# Minibinder design against a restriction endonuclease from Savagea serpentis

The target is a restriction endonuclease from Savagea serpentis, possibly one domain of it.

Target sequence: MDMGMDQVDQMSGREFEEWVAQLYRKLGYTVQLTPQSNDFGADLIVKREGKMSAIQTKRYKNKVGVKAVQEIVAAKPHYKAHEAFVVTNNYFTAPAQKLAKANGVILIDRDGIMKMHRTIKK

Starting binder: SDDDEDVLELIELLFFKIDMAAEDEDDEVTKVKKIIALLKKFYKYAIKLAKKNGFSKETQKKISKRFKIAIELYREELAELEEEEEEEEQ

Backbone model:
Amino acid sequence: MDMGMDQVDQMSGREFEEWVAQLYRKLGYTVQLTPQSNDFGADLIVKREGKMSAIQTKRYKNKVGVKAVQEIVAAKPHYKAHEAFVVTNNYFTAPAQKLAKANGVILIDRDGIMKMHRTIKK
Amino acid sequence: SDDDEDVLELIELLFFKIDMAAEDEDDEVTKVKKIIALLKKFYKYAIKLAKKNGFSKETQKKISKRFKIAIELYREELAELEEEEEEEEQ
Repeated sequence: MDMGMDQVDQMSGREFEEWVAQLYRKLGYTVQLTPQSNDFGADLIVKREGKMSAIQTKRYKNKVGVKAVQEIVAAKPHYKAHEAFVVTNNYFTAPAQKLAKANGVILIDRDGIMKMHRTIKK
Repeated sequence: SDDDEDVLELIELLFFKIDMAAEDEDDEVTKVKKIIALLKKFYKYAIKLAKKNGFSKETQKKISKRFKIAIELYREELAELEEEEEEEEQ
């Protein structure tokens, strides 16, 4: 494992945002970081093939809960995004997964982010 | 109706603000408990306002359902968080 999740787990929240932004750029997305005074719950806005997605990143030591999903649900109409994502170095609670499914929010947990990273190296 | 969509969107913004109000809490269990308490408080207020402003019974039921779903989700999350603490202590 070249860059292991141990390195990701030690990042600051801002470093993780930038690292996730780079993953999306390498996958062919145009990426914009939202302003630090963002009141609407998205850290990144990404675009590819005419589709715009709002992304919240969470670098947590614990599972990510309903709160994070609720925040990106509220952000989606503000940014007029076609899709909404929550991306984390960790895992989601079962209620967070239920809320995401009900609202069409895409969750990328620890396993998902490692898979994205491996896909880029191929 | 279009009015129902506007009301539900305002409720989503309220839920976002309730989440932000809990950001000052360091403990996740305490955060979730605070969110549940605020949801219950604003649920009562939202129903009173809907009745006062003449919203239909159908709209009132949609408001009630949205609050109840949110409260139940956070209650389930609280249970998951508390169960994890008990397992770590054993």

All structures and binding outcomes here are computed; none comes from a measurement.

Round 1. Substituting F to S at binder position 15, R to L at 66 and Y to V at 74 is expected to hurt badly, and no reliable pose remains. The original F15 and R66 both meet target Q70, while Y74 rests on target V66 and K67. Losing two rings and a hydrogen bond together may strip this patch bare. The starting design remains the incumbent.

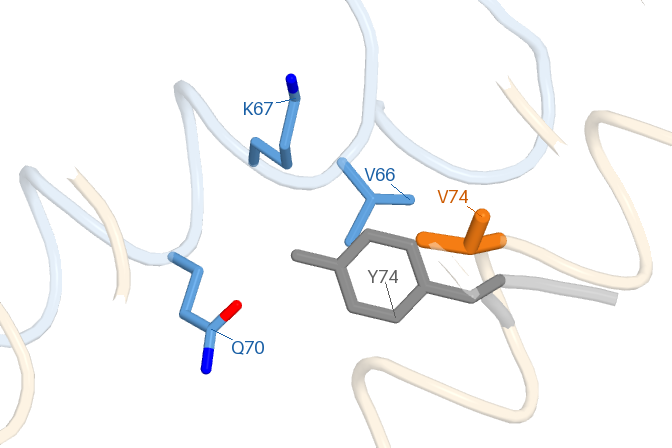
Y to V at 74 beside target V66, K67 and Q70, with the old side chain gray, the new one orange and target residues blue. The close-ups each come from a single predicted structure, whose polar contacts are dashed; some don't hold up in repeat predictions, and the text doesn't count them.

Round 2. With D to Y at position 19, E to M at 76 and E to Y at 84, computed binding goes down sharply and the binder's placement becomes uncertain. The two glutamates form salt bridges with target K98 and K63, which neutral replacements cannot keep. Tyrosine may also crowd target K67, where D19 sits. The incumbent stands.

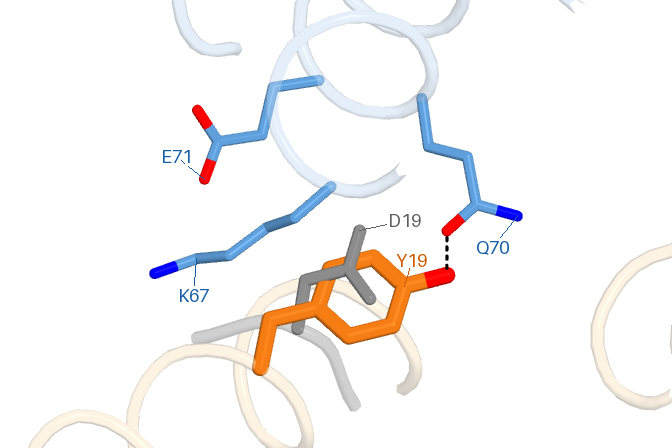
D to Y at 19, near target K67, Q70 and E71.

Round 3. E to Q at position 12, I to T at 35 and Y to A at 74 are computed to be very unfavorable, leaving no trustworthy complex. Glutamine could in principle keep E12's hydrogen bond to target Q70, and I35 only grazes target K67. Removing the ring from target V66 and K67 is the likeliest cause, though it is not isolated.

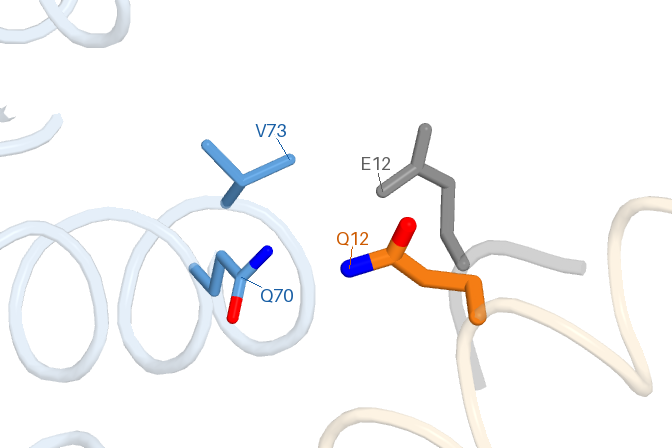
E to Q at 12, with target Q70 and V73.

Round 4. The pair F to Y at position 15 and Y to W at 74 is expected to hurt greatly, and the pose is again unresolved. Both sites stay aromatic but grow, suggesting limited room against target Q70, or against target V66 and K67.

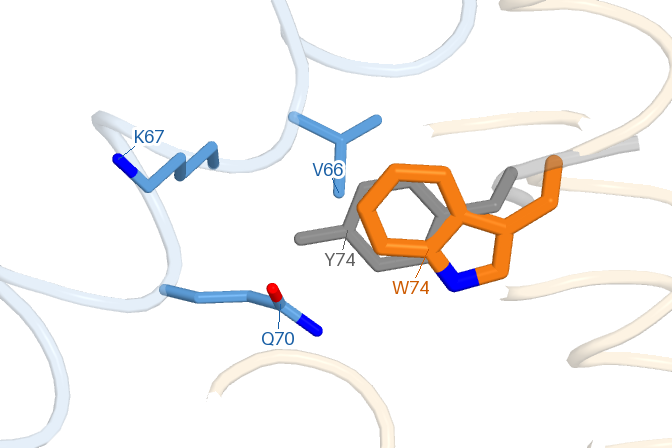
Y to W at 74, beside target V66, K67 and Q70.

Round 5. Y to I at position 74 and E to S at 80 send computed binding far down, with no dependable pose. Branched isoleucine lacks the flat face that tyrosine lays on target V66 and K67. Serine is uncharged and probably too short to replace E80's salt bridge to target K63 and hydrogen bond to the target A94 backbone.

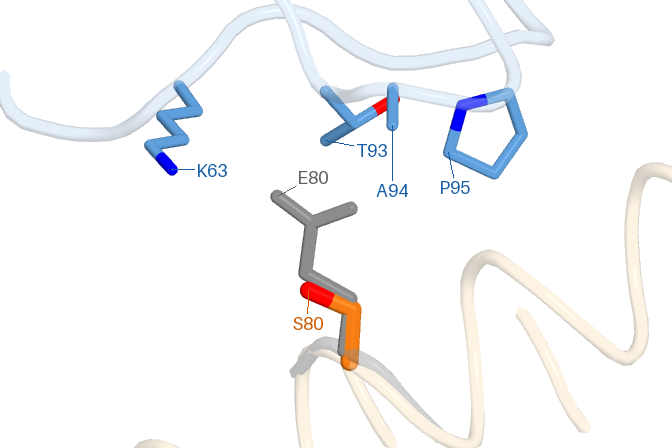
E to S at 80, overlaid on the earlier design's pose, near target K63, T93 and A94.

Round 6. Substituting D to V at position 19 and K to S at 31 is computed to be favorable. Valine removes a negative charge near target E71 and extends packing from target K67 to Q70 and E71. S31 hydrogen-bonds to target K67, where the like-charged lysine made no lasting contact, and binder E28 replaces E23 as that residue's salt-bridge partner. Better charge matching plausibly explains the gain, and this design becomes the incumbent.

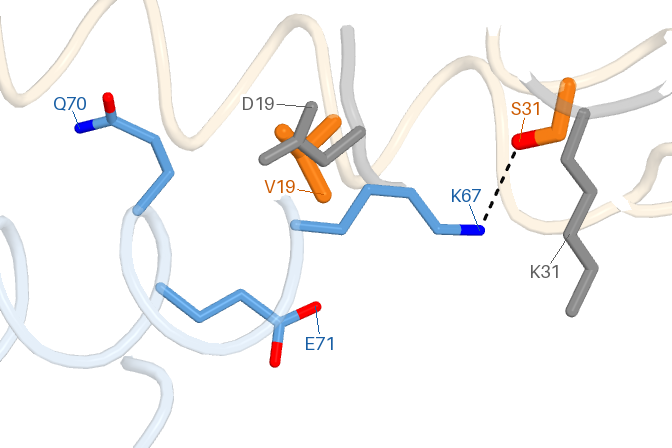
D to V at 19 and K to S at 31, around target K67, Q70 and E71.

Round 7. E to L at position 12 and E to Y at 77 are expected to hurt severely, and no convincing pose survives. Leucine cannot hydrogen-bond to target Q70. Probably more important, binder E77 nestles among target G65, V66 and P95, hydrogen-bonding to the V66 backbone and to T93, a role a bulky phenol is ill suited to fill.

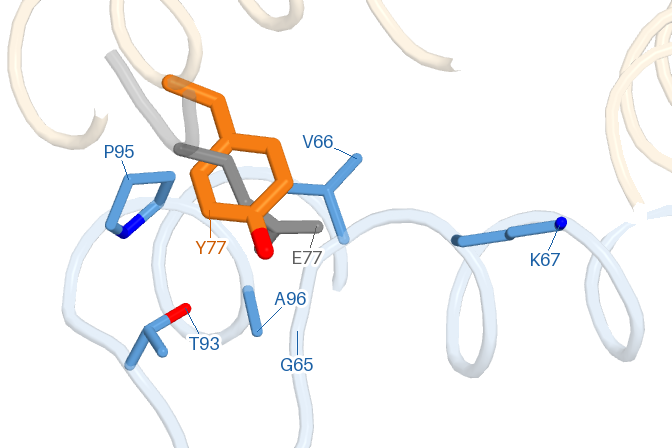
E to Y at 77, among target G65, V66, T93 and P95.

Round 8. On substituting E to A at position 12, F to Y at 67 and Y to F at 74, computed binding goes up greatly. A12 gives up the hydrogen bond to target Q70 but contacts target A74 as well as V73. F74 covers target V66, K67 and Q70, where tyrosine in the incumbent reaches only V66; binder Y67 makes no persistent contact. Binder L13 and M20 also gain packing on target F40 and E71. Shedding polar groups may let the surfaces close together. All three substitutions carry forward.

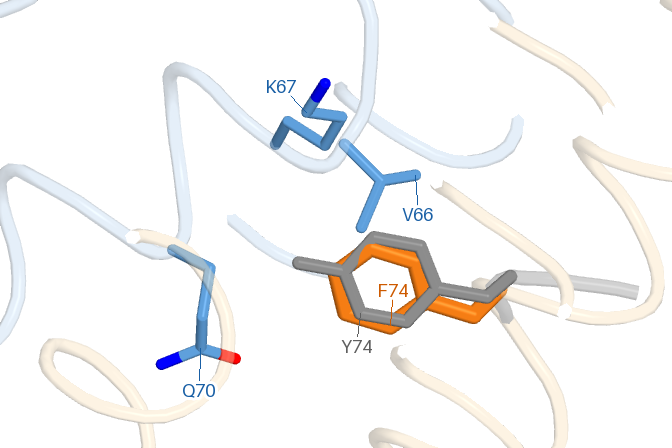
Y to F at 74, against target V66, K67 and Q70.

Round 9. E to L at position 9 and L to V at 13 leave computed binding about level. Position 9 still touches target P77 and position 13 still touches target F40, so these contacts seem tolerant of side-chain shape. The incumbent is kept.

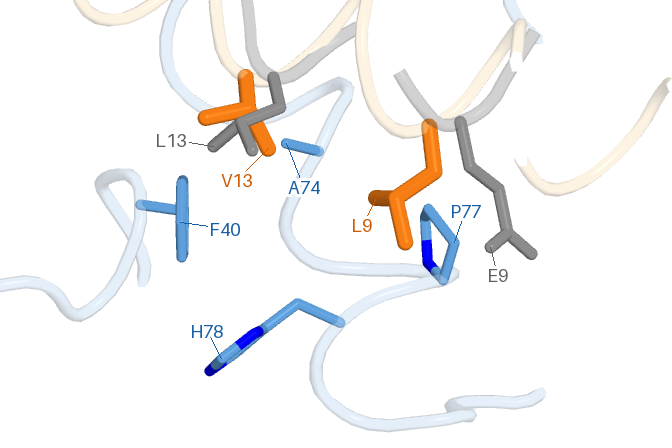
E to L at 9 and L to V at 13, near target P77 and F40.

Round 10. E to A at position 9, F to Y at 16 and E to I at 25 are expected to help. A9 keeps the contact with target P77, Y16 holds target F40 and E71 but loses A74, and loop position 25 stays off the interface. Binder E23 no longer lies near the like charge of target E71, but the contacts otherwise explain little. This is the new incumbent.

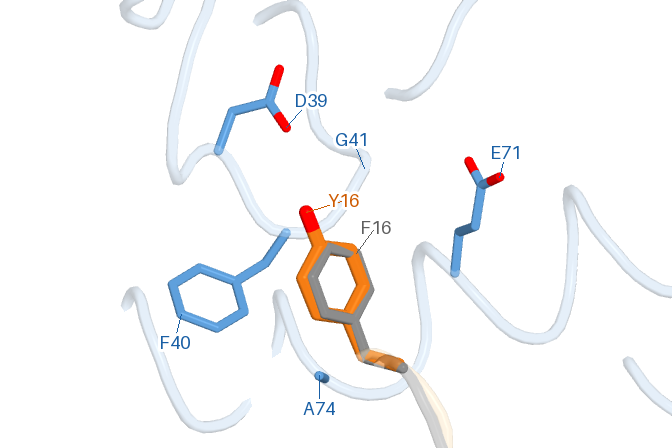
F to Y at 16, with target F40, E71 and A74.

Round 11. The combination of Y to M at position 16, F to P at 74 and E to L at 77 is computed to be strongly unfavorable and yields no credible pose. Methionine removes the ring beside target F40, proline probably distorts the binder's third helix, and leucine cannot hydrogen-bond to target V66 or T93.

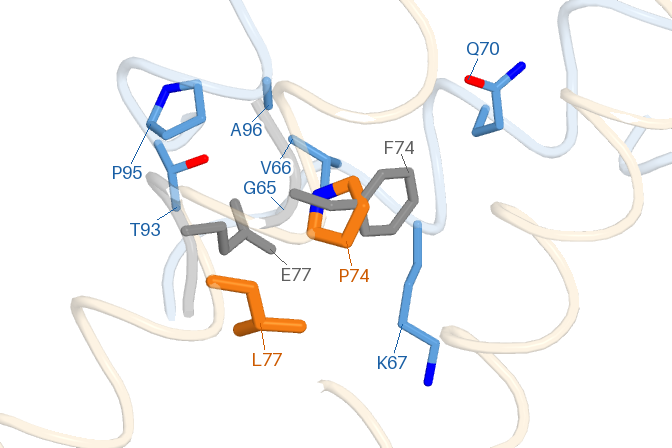
F to P at 74 and E to L at 77, placed on the earlier design's pose, near target V66, K67 and T93.

Round 12. With Y to M at position 16, L to Y at 73 and F to Y at 74, computed binding goes down steeply, although a pose persists. All three sites keep their partners, and M16 and Y73 add target A74 and V66. However, binder A9, A12 and V19 lose contact with target P77, V73 and Q70, respectively. The restored hydroxyl at 74 or the lost ring at 16 may unseat the first helix.

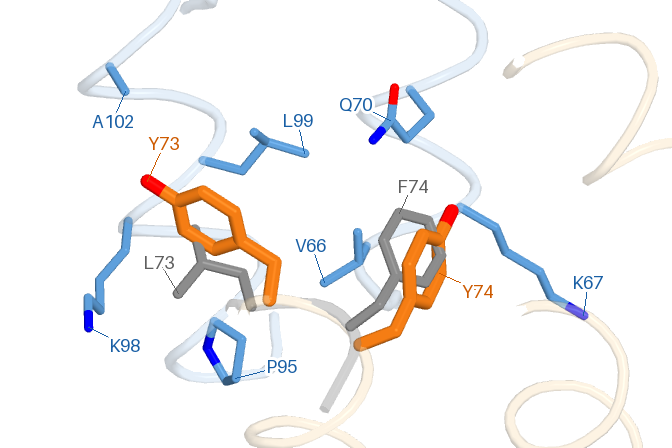
L to Y at 73 and F to Y at 74, facing target V66, Q70, K98 and L99.

Round 13. A to T at position 70 and L to Y at 73 are computed to be favorable. T70, like alanine, only brushes target Q70 and L99, while Y73 lies on target K98 and L99 and gives up P95. These contacts do not account for the gain, but tyrosine at 73 is evidently acceptable, pointing to the other substitutions in round 12. The pair joins the incumbent.

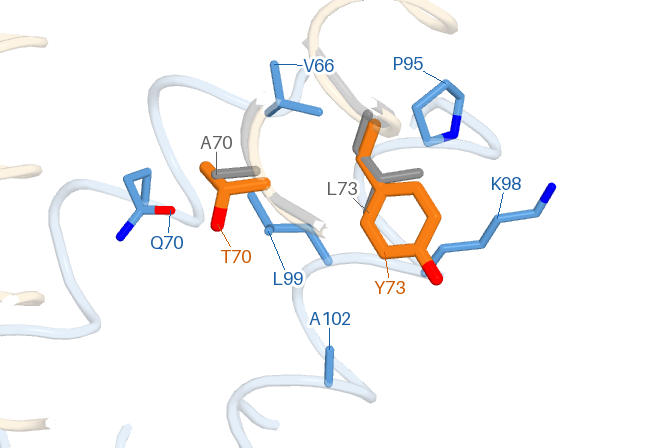
A to T at 70 and L to Y at 73, near target Q70, K98 and L99.

Round 14. A to G at position 9, Y to W at 16 and E to I at 80 are expected to make little difference. Glycine nearly loses target P77, tryptophan retains target F40 and E71, and isoleucine touches target P95 as glutamate does. Position 16 apparently has room for a larger ring. The incumbent stays.

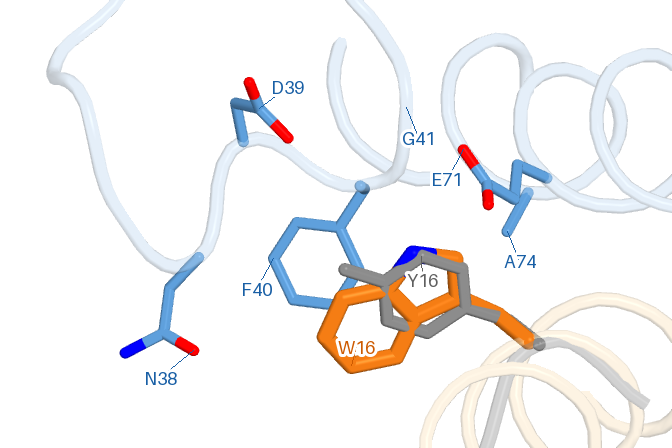
Y to W at 16, beside target F40 and E71.

Round 15. Substituting L to E at position 13, E to A at 76 and E to K at 77 is expected to hurt heavily, with no well-defined complex. A charge replaces the nonpolar partner of target F40, and the salt bridge to target K98 becomes impossible. Lysine also cannot accept the hydrogen bond that the target V66 backbone offers.

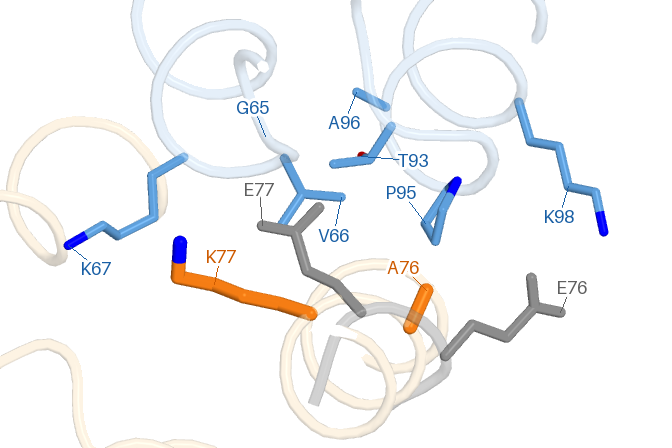
E to A at 76 and E to K at 77, superimposed on the earlier design's pose, near target V66, T93 and K98.

Round 16. After M to K at position 20, R to T at 66 and E to G at 80, computed binding is essentially unchanged. K20 hardly reaches target E71, T66 drops the hydrogen bond arginine now makes to target N103, and G80 leaves target P95. These contacts appear dispensable, though the incumbent is retained.

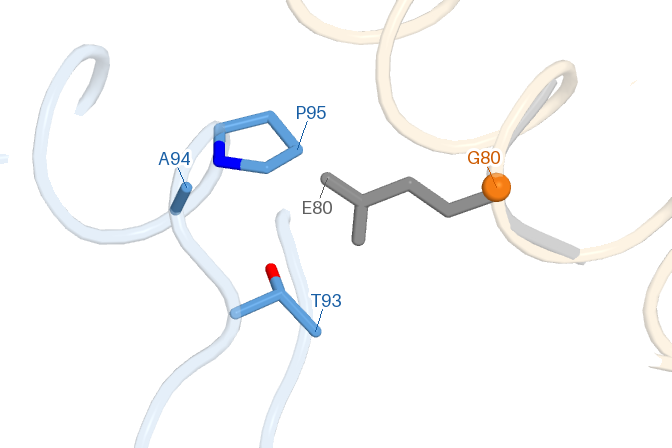
E to G at 80, near target T93, A94 and P95.

Round 17. M to Q at position 20, R to N at 66 and Y to I at 73 are computed to be roughly neutral. Q20 trades packing on target E71 for a hydrogen bond, N66 misses target N103, and I73 contacts target P95, K98 and L99. Position 73 seems to need hydrophobic bulk more than a ring. The incumbent holds.

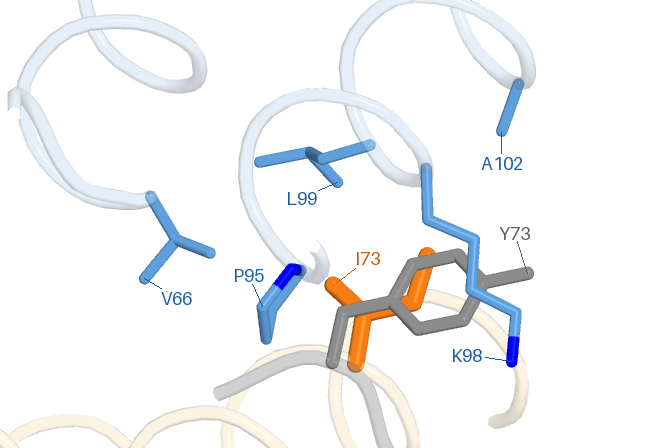
Y to I at 73, against target P95, K98 and L99.

Round 18. With S to A at position 31, F to E at 74 and E to D at 77, computed binding goes down, but the pose holds. D77 preserves the hydrogen bonds to target V66 and T93. The cost more likely comes from A31 losing its hydrogen bond to target K67, or from E74, which touches only target V66 and leaves K67 and Q70.

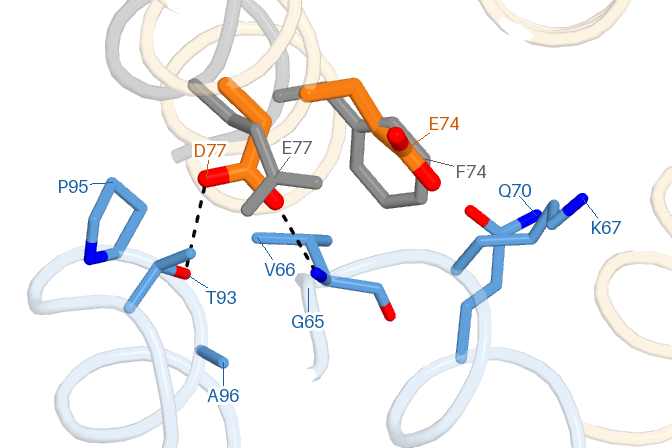
F to E at 74 and E to D at 77, with target V66, K67, Q70 and T93.

Round 19. F to L at position 15, F to Y at 74 and E to V at 77 are computed to be highly unfavorable, and no reliable pose emerges. The ring at 15 is lost from target Q70, and the hydroxyl returns at 74. Valine also removes the carboxylate facing target V66 and T93, as in several earlier rounds that lose the pose.

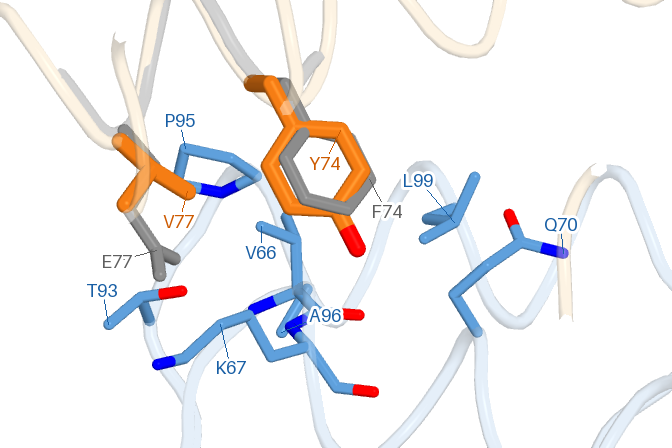
F to Y at 74 and E to V at 77, set on the earlier design's pose, near target V66, Q70 and T93.

The best design comes from round 13 and carries the substitutions of rounds 6, 8, 10 and 13. Its modelled interface is confident, and its predicted binding far exceeds that of the start.

Final binder: SDDDEDVLALIALLFYKIVMAAEDIDDEVTSVKKIIALLKKFYKYAIKLAKKNGFSKETQKKISKRYKITIEYFREELAELEEEEEEEEQ

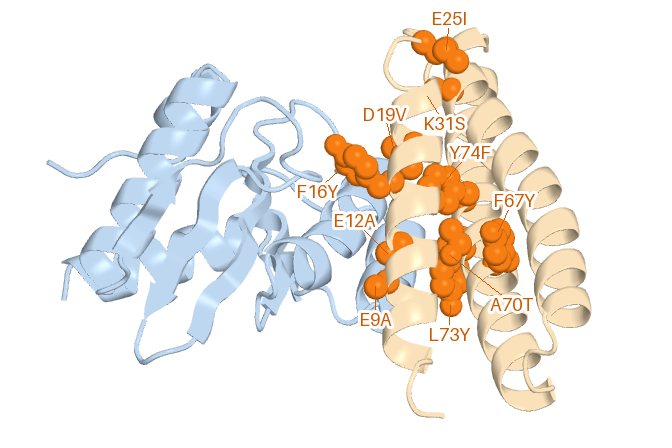
The final complex, with the target pale blue, the binder pale orange and side chains changed from the start as orange spheres.

The predictions favor a binder centered on target V66, K67 and Q70, although every substitution is tested alongside others, so single-position preferences are inferences. Phenylalanine at binder position 74 covers this patch, supported by F15 on target Q70. A carboxylate at 77 hydrogen-bonds to the target V66 backbone and T93. Valine at 19 spans target K67, Q70 and E71, while binder S31 and E28 give target K67 polar partners.

Around this center, the predictions favor a small residue at 12 against target V73 and A74, a nonpolar one at 13 and an aromatic at 16 against target F40, hydrophobic bulk at 73 against target K98 and L99, and glutamate at 76 opposite K98. Binder positions 9, 20, 66 and 80 appear permissive in the later designs. The predictions argue against losing the acid at 77, replacing phenylalanine at 15 or 74 even with tyrosine, and placing like charges beside target K67 or E71.